# A minibinder against an SMI1/KNR4 family protein

The target was a protein of the SMI1/KNR4 family (SUKH-1) from Eubacterium ruminantium, possibly a single domain of it. The binder was a helical minibinder of 75 residues.

Target sequence: MSLSECITILEELYEKDIKIKEGCEEESKRFQVPDKLRDFYSLFQSIKMPFGRIYPIDEGLEMSQDEPFKSEGWFCFGQDDYFSFWLCKNTPDSEGMSFTAWDHEMEEEIDDPAFGSIEEFLLFLSDEYMDSELATMCKVYVSGYCREAMKEMMEVKKAFHSPVSMLDLKDKATKGTCMIKEGFHYYQARKIIRELNLKYLKVTLKKTKEWY

Starting binder sequence: MIEEILREVRELARLFEKYGDELDPEAYHYVERSIYKFLRAIESGSVPPAQLEFQYKRFLRSPAFRRFRAIVASS

Co-folded model of the target and the binder:
Amino acid sequence: MSLSECITILEELYEKDIKIKEGCEEESKRFQVPDKLRDFYSLFQSIKMPFGRIYPIDEGLEMSQDEPFKSEGWFCFGQDDYFSFWLCKNTPDSEGMSFTAWDHEMEEEIDDPAFGSIEEFLLFLSDEYMDSELATMCKVYVSGYCREAMKEMMEVKKAFHSPVSMLDLKDKATKGTCMIKEGFHYYQARKIIRELNLKYLKVTLKKTKEWY
Amino acid sequence: MIEEILREVRELARLFEKYGDELDPEAYHYVERSIYKFLRAIESGSVPPAQLEFQYKRFLRSPAFRRFRAIVASS
């Protein structure tokens, strides 16, 4: 998976909740960053996501001067919104692993690196966030039922674990909109809709109003 | 290391079967899915050991698991 494919996936999942600032290739060459982050910083200055942020190079360099990062050879390139730093080893391990996270409140030592690329690392953090109690919740609705959509309706019902009967789904989604699930993770629902690639049915989501 | 995680997850599965119903619904489903995910990942060998250990440590620190652990400890 390429870096551009990874960022496209994140943009599709998070839309207006992800904020990306363009990078500068000259800046990425001038500063001492790990090789595994050089392509990222050539394309991007920073990224803010619902599950955390990636620092601009200058902030990352400043953070990396702190212990234990400096003495243990870590570049601190980001963080979540709590106590977890995102770390890239300056020199990859013998298996090419470079990326880990460290909760400096909960852990005495930094874990060995567990990911070989920023793409794998970010997508893992994204999947973890979407399944967490911190993620936004939603109601799931279906409309546009027609005869050709029968297989799609069964797939949608299965994917969202909908308790609504197939008879009710057909009646309500043919003439209007049927709520098929409530209390579902919003970004997980968006991922499911993307993966289903529906041709006939329309699935829409309504975020719960807890943060509005 | 993998064997230690497997033994721990099997014990968690046993405890979850006994005490899981005392959790709120969101924590119940999160802990259930996590235990099942770890058992499948270990059995299939589909996840590199370093990544599995990383994910397991994060699960142990999760709020849902901490609530589960508190229930087990009070029993």

The site on the target combined nonpolar residues, including A101, A114, F115 and F124, with acidic ones, including E107, D111, D127, E128, D131 and E133. The binder faced it mainly with helices 2 and 3. Every structure and every verdict on binding here came from computation, not from experiment.

Each variant carried one or more swaps in the binder and was compared with the working design, the best one found up to that point.

## Helix 3 and the surface around the target's F115

The first variant, Q51T, came out ahead of the starting design in the prediction. Q51, early in binder helix 3, had rested against the target's F115. Threonine kept that contact and added a hydrogen bond to the backbone of the target's A114, while binder H29 gained one to the target's H161. A short, branched side chain has little freedom to lose on binding, which may have suited it to this close approach to the backbone. T51 entered the working design.

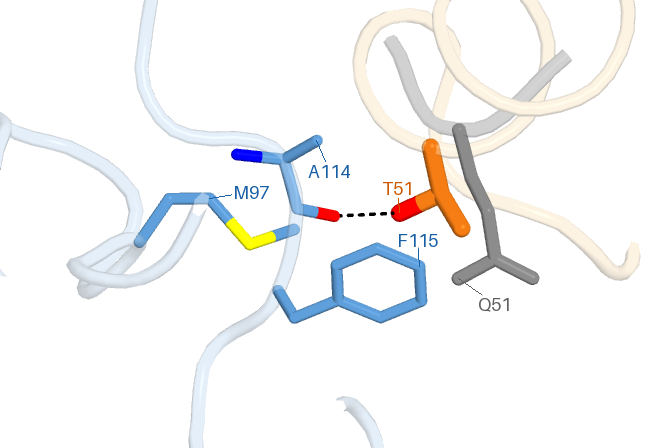
Q51T near the target's M97, A114 and F115, with the old side chain in gray, the new one in orange and target residues in blue. In every panel, a dashed line is a polar contact in that particular model; a bond that most other predictions lack is treated as absent in the text.

K57Y was a poorer predicted binder. In the working design, K57 on helix 3 formed salt bridges with the target's E107 and D111, whereas tyrosine found no lasting partner. Binder R58 gained contact with the target's E128, and H29 lost hold of H161. An uncharged ring was probably a poor substitute for a cation beside these carboxylates, and K57 stayed.

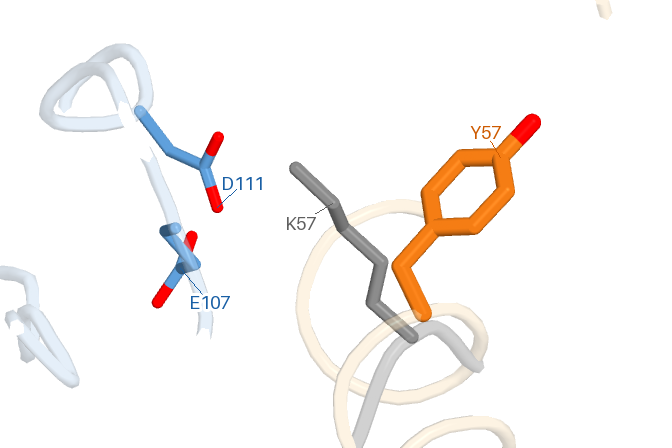
K57Y beside the target's E107 and D111.

Combining F54Y with K57H left the variant far behind in the prediction. F54, on helix 3, had nestled among the target's A101, A114, F115 and F124. Tyrosine stayed against A114, F115 and F124, but now met A101 through a backbone hydrogen bond. H57, probably mostly uncharged, lost the lysine's salt bridges, and binder H29 and R61 slipped from the target's H161 and M106. Neither swap was tested alone, so the blame could not be divided, and neither was kept.

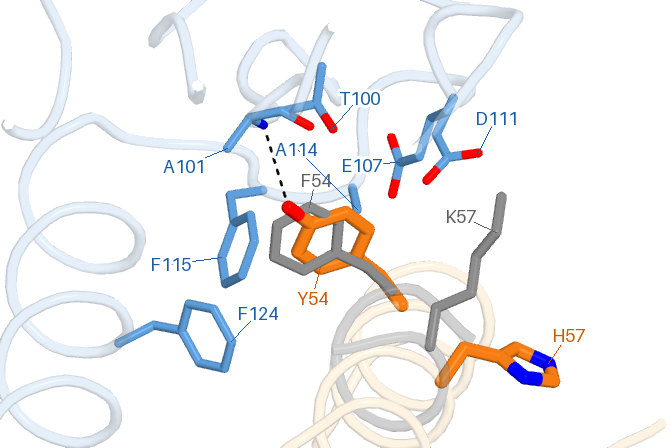
F54Y and K57H with the target's T100, A101, E107, D111, A114, F115 and F124.

## The acidic residues and binder helices 2 to 4

The pair K57N and R67K underperformed in silico. Short, neutral asparagine made no stable contact where K57 had paired with the target's E107 and D111. On helix 4, lysine preserved the salt bridge that R67 had made with the target's E133. The contacts pointed toward position 57, although this variant alone could not establish that. Both swaps were dropped.

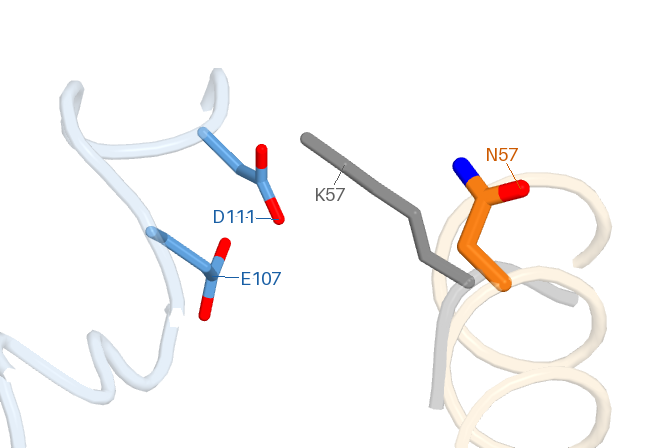
K57N next to the target's E107 and D111.

With Y36F, the prediction came out about level. Neither ring at this helix 2 position touched the target consistently, so removing the hydroxyl probably mattered little. The hydrogen bond from binder H29 to the target's H161 vanished without evident cost, suggesting that it contributed little. Y36 was retained.

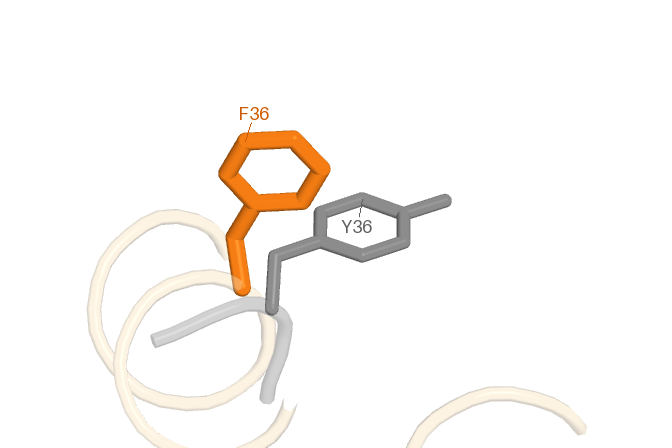
Y36F, with no target residue near enough to be drawn.

## Along helix 3

T51P was expected to be a much weaker binder. T51 had bonded to the backbone of the target's A114 and leaned on F115, but with proline the complex could not be modelled reliably. The missing hydroxyl was unlikely to be the whole reason, because the original glutamine had managed without that bond. Proline also lacks a backbone NH and may have distorted the helix where it met the target. The working design kept T51.

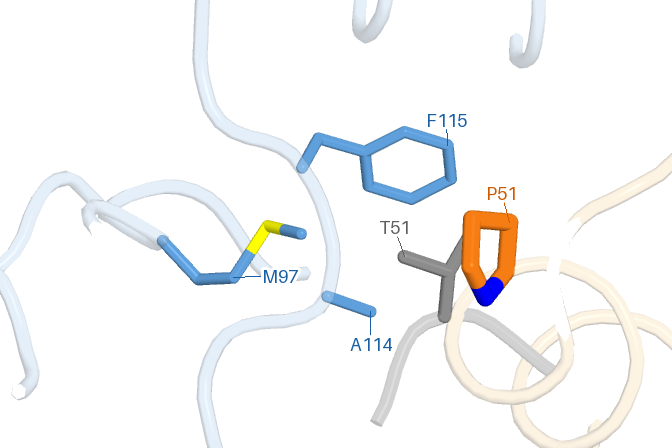
T51P by the target's M97, A114 and F115.

K57R came out behind in the prediction. Arginine retained the salt bridge to the target's D111 but not the one to E107, and binder H29 again lost contact with H161. Positive charge alone was evidently insufficient. Lysine's compact ammonium group may have fitted between the carboxylates better than a broad, flat guanidinium, and the swap was discarded.

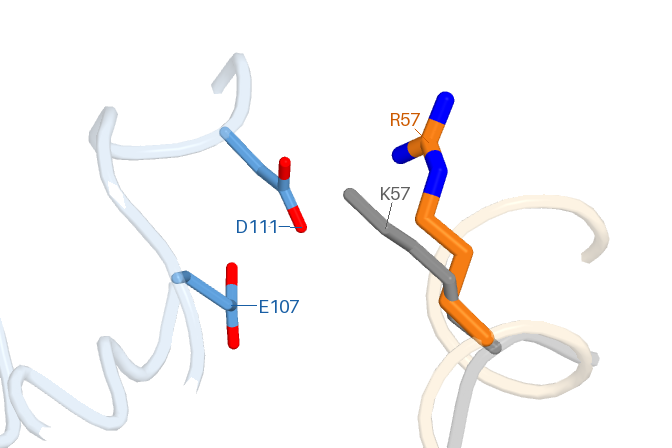
K57R with the target's E107 and D111.

On its own, K57N was a poorer predicted binder. The salt bridges to the target's E107 and D111 disappeared with nothing in their place, and binder F54 lost its contact with A101. This swap could therefore have accounted for the earlier setback alongside R67K. Lysine remained, having done better than every replacement tried.

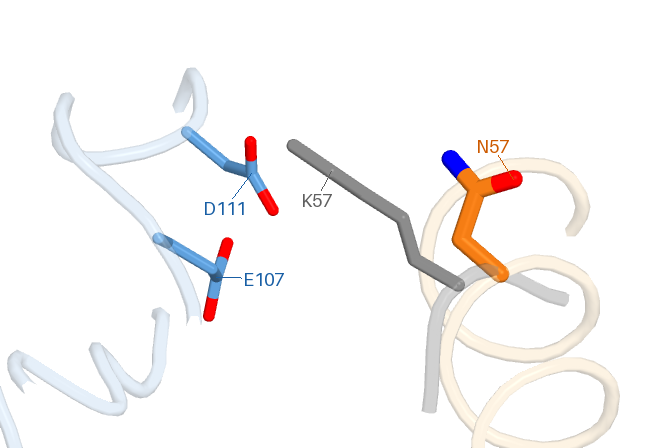
K57N shown with the target's E107 and D111.

F54L underperformed by a wide margin in silico. Phenylalanine had lain against the target's A101, A114, F115 and F124, while the leucine variant yielded no trustworthy binding arrangement. Leucine is also hydrophobic, so the likely requirement was the size and flat face of a ring beside the target's own aromatic residues. This single swap marked F54 as a probable anchor, and it stayed.

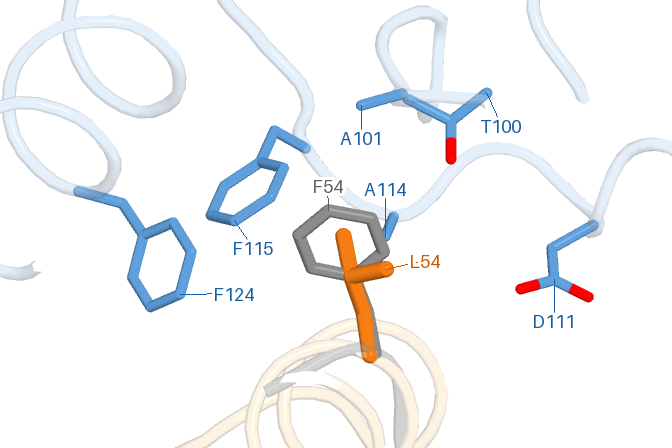
F54L, laid onto the earlier design's pose, with the target's T100, A101, D111, A114, F115 and F124.

A50P made essentially no difference to predicted binding. Alanine had only grazed the target's P113 and A114, and proline did likewise while also brushing E95. Proline is often tolerated at the very start of a helix, and this residue, unlike neighbouring T51, had little contact to lose. The swap was not adopted.

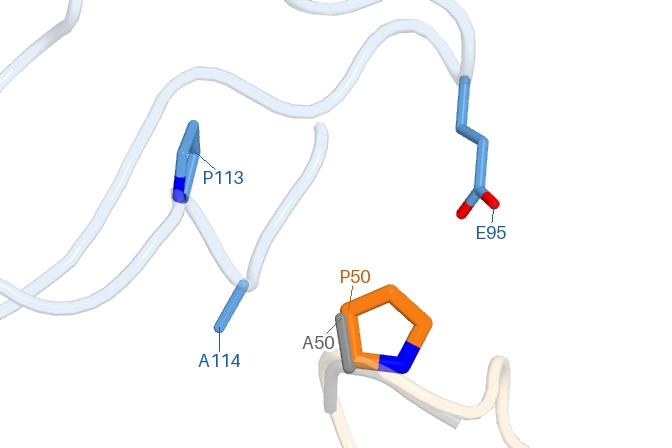
A50P near the target's E95, P113 and A114.

A variant carrying F54V and R67Y was expected to be a far weaker binder. No dependable complex emerged, so there were no new contacts to inspect. Valine removed the ring that had sat among the target's A101, A114, F115 and F124, and tyrosine removed the charge that had paired with E133. The F54L result made position 54 a plausible cause, but the effects were not separated. Neither swap went forward.

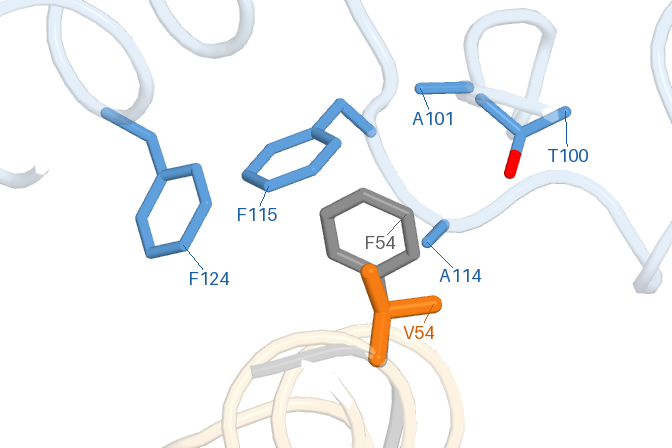
F54V, laid onto the earlier design's pose, with the target's T100, A101, A114, F115 and F124.

R61F performed about as well as the working design in silico. R61, late in helix 3, had lain along the target's M106 and E107 and formed a salt bridge with the latter. Phenylalanine still touched both residues but gave up the bridge, and binder H29 lost its hydrogen bond to H161. Surface coverage may have mattered more than charge here, or the ring may have compensated for the lost bridge. R61 was left in place.

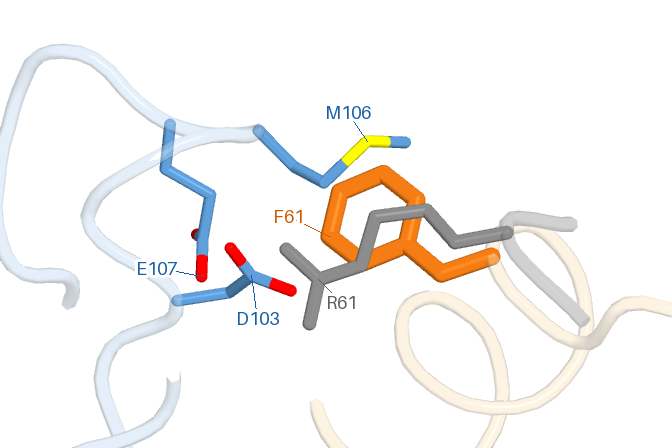
R61F against the target's D103, M106 and E107.

## The start of helix 2 and the middle of helix 3

E26I left the prediction roughly unchanged. E26, near the start of helix 2, had only skimmed the target's K181, G183 and H185. Isoleucine settled against E133 and M137, while binder H29 lost its contacts with H161. The gain and loss may have cancelled, but added contact did not by itself improve the design, and the swap was set aside.

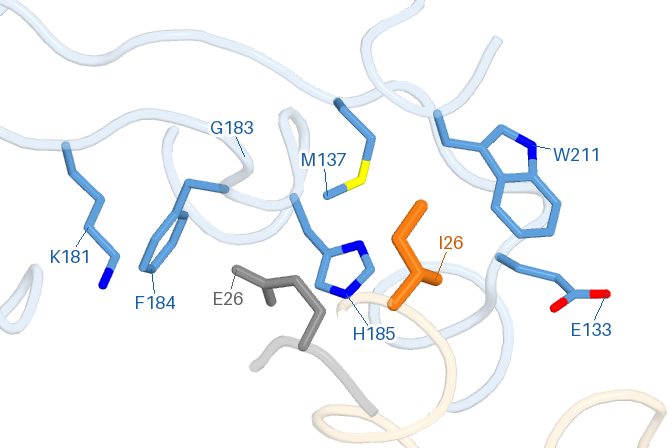
E26I among the target's E133, M137, K181, G183, F184, H185 and W211.

Together, Q55M and F68L outperformed the working design in silico. Methionine at position 55 on helix 3 lay against the target's F124, as glutamine had. Position 68 on helix 4 had no persistent target contact before or after, and binder H29 lost its hydrogen bond to H161. A nonpolar thioether plausibly suited the aromatic ring better than an amide did, though this pair could not show which swap mattered. Both were carried forward.

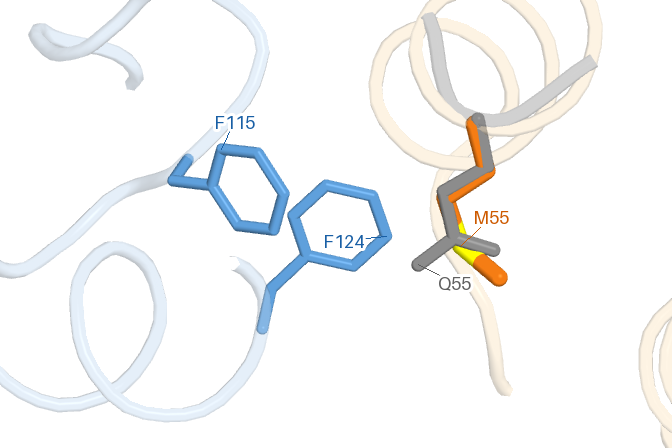
Q55M beside the target's F115 and F124.

The reversal M55Q, with L68 still present, came out behind in the prediction. Either side chain reached the target's F124, so the difference probably lay in the chemistry of that contact. An amide gives up favourable interactions with water when pressed against a ring, whereas methionine is readily buried. This isolated a benefit from M55, which stayed, and left the role of L68 unsettled.

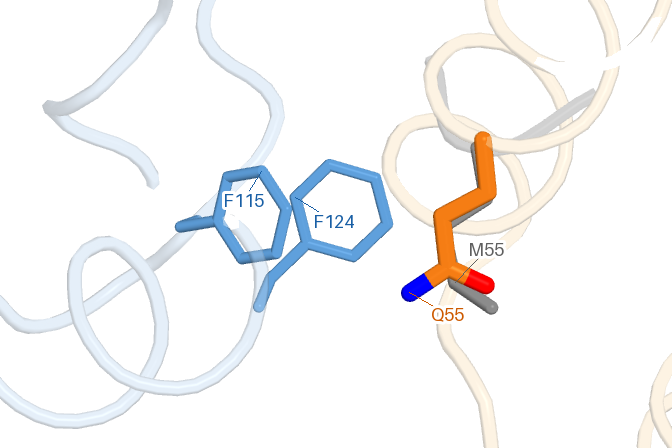
M55Q beside the target's F115 and F124.

## The edge near the target's E133 and W211

E26P was a better predicted binder. In the working design, E26 now made only glancing contact with the target's E133 and M137. Proline fitted against E133 and W211, while binder R33 and R58 gained close contact with the target's D131 and E128. Removing a negative charge near E133 may have helped, but isoleucine had done so without benefit in an earlier design. The compact ring may also have seated this end of the helix more snugly. P26 joined the working design.

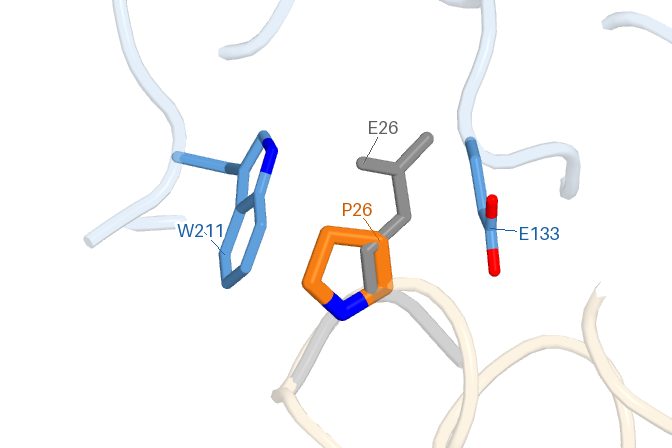
E26P with the target's E133 and W211, the old binder laid onto the new pose.

Next door, P25E was expected to be a weaker binder. P25 had rested on the target's W211, and glutamate made no enduring contact, although binder R66 gained one with the target's M106. Proline rings pack well against tryptophan, so losing that pairing, perhaps together with adding charge near an acidic surface, was the likely cost. P25 was kept.

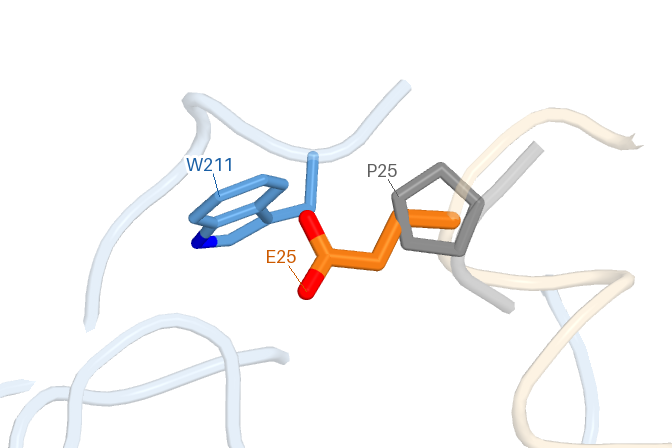
P25E next to the target's W211.

P26W finished about even with the working design in the prediction. Proline had touched the target's E133 and W211. Tryptophan instead lay along S132 and E133 and hydrogen-bonded to the backbone of D131, while binder Y30 lost contact with S132. The exchanges apparently balanced, suggesting that proline's shape was not the only fit for this edge. P26 remained.

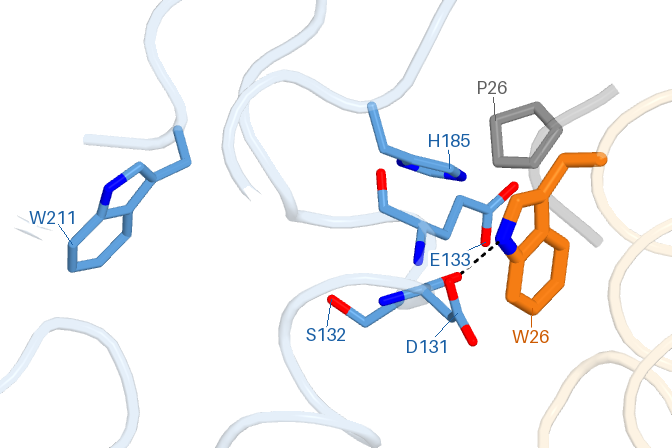
P26W with the target's D131, S132, E133, H185 and W211.

## The whole interface

The best design overall carried E26P, Q51T, Q55M and F68L. It came out far ahead of the start in the prediction, with a confidently modelled interface.

Final binder sequence: MIEEILREVRELARLFEKYGDELDPPAYHYVERSIYKFLRAIESGSVPPATLEFMYKRFLRSPAFRRLRAIVASS

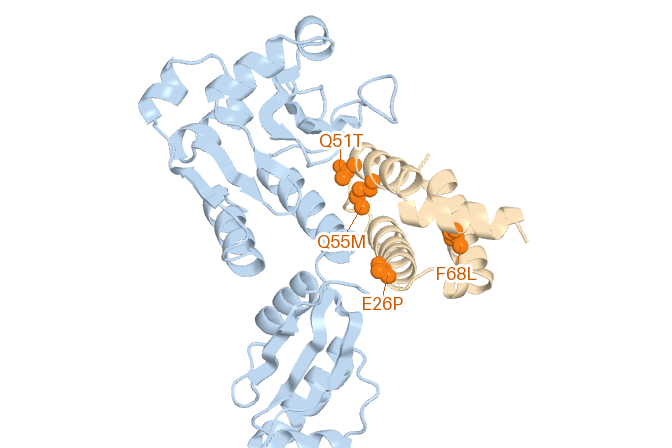
The final complex, with the target in pale blue, the binder in pale orange and side chains that differ from the start as orange spheres.

At the core, the predictions favored phenylalanine at binder position 54, among the target's A101, A114, F115 and F124. Beside it they favored a nonpolar methionine at 55 against F124, and a small hydrogen-bonding threonine at 51 by the A114 backbone. At the edge, they favored proline at 25 against the target's W211, with proline or tryptophan at 26.

Around this core, the modelled binder met the target's acids with positive side chains: R33 with D131, K37 with D127 and D131, R58 with E128, R61 with E107, and R67 with E133. Not every charge was essential, since position 61 accepted phenylalanine. Lysine was preferred at 57, although its salt bridges were not among the final model's steady contacts.

The predictions argued against a smaller aliphatic side chain at 54, proline at 51, a return to glutamine at 55, glutamate at 25, and tyrosine, asparagine or even arginine at 57.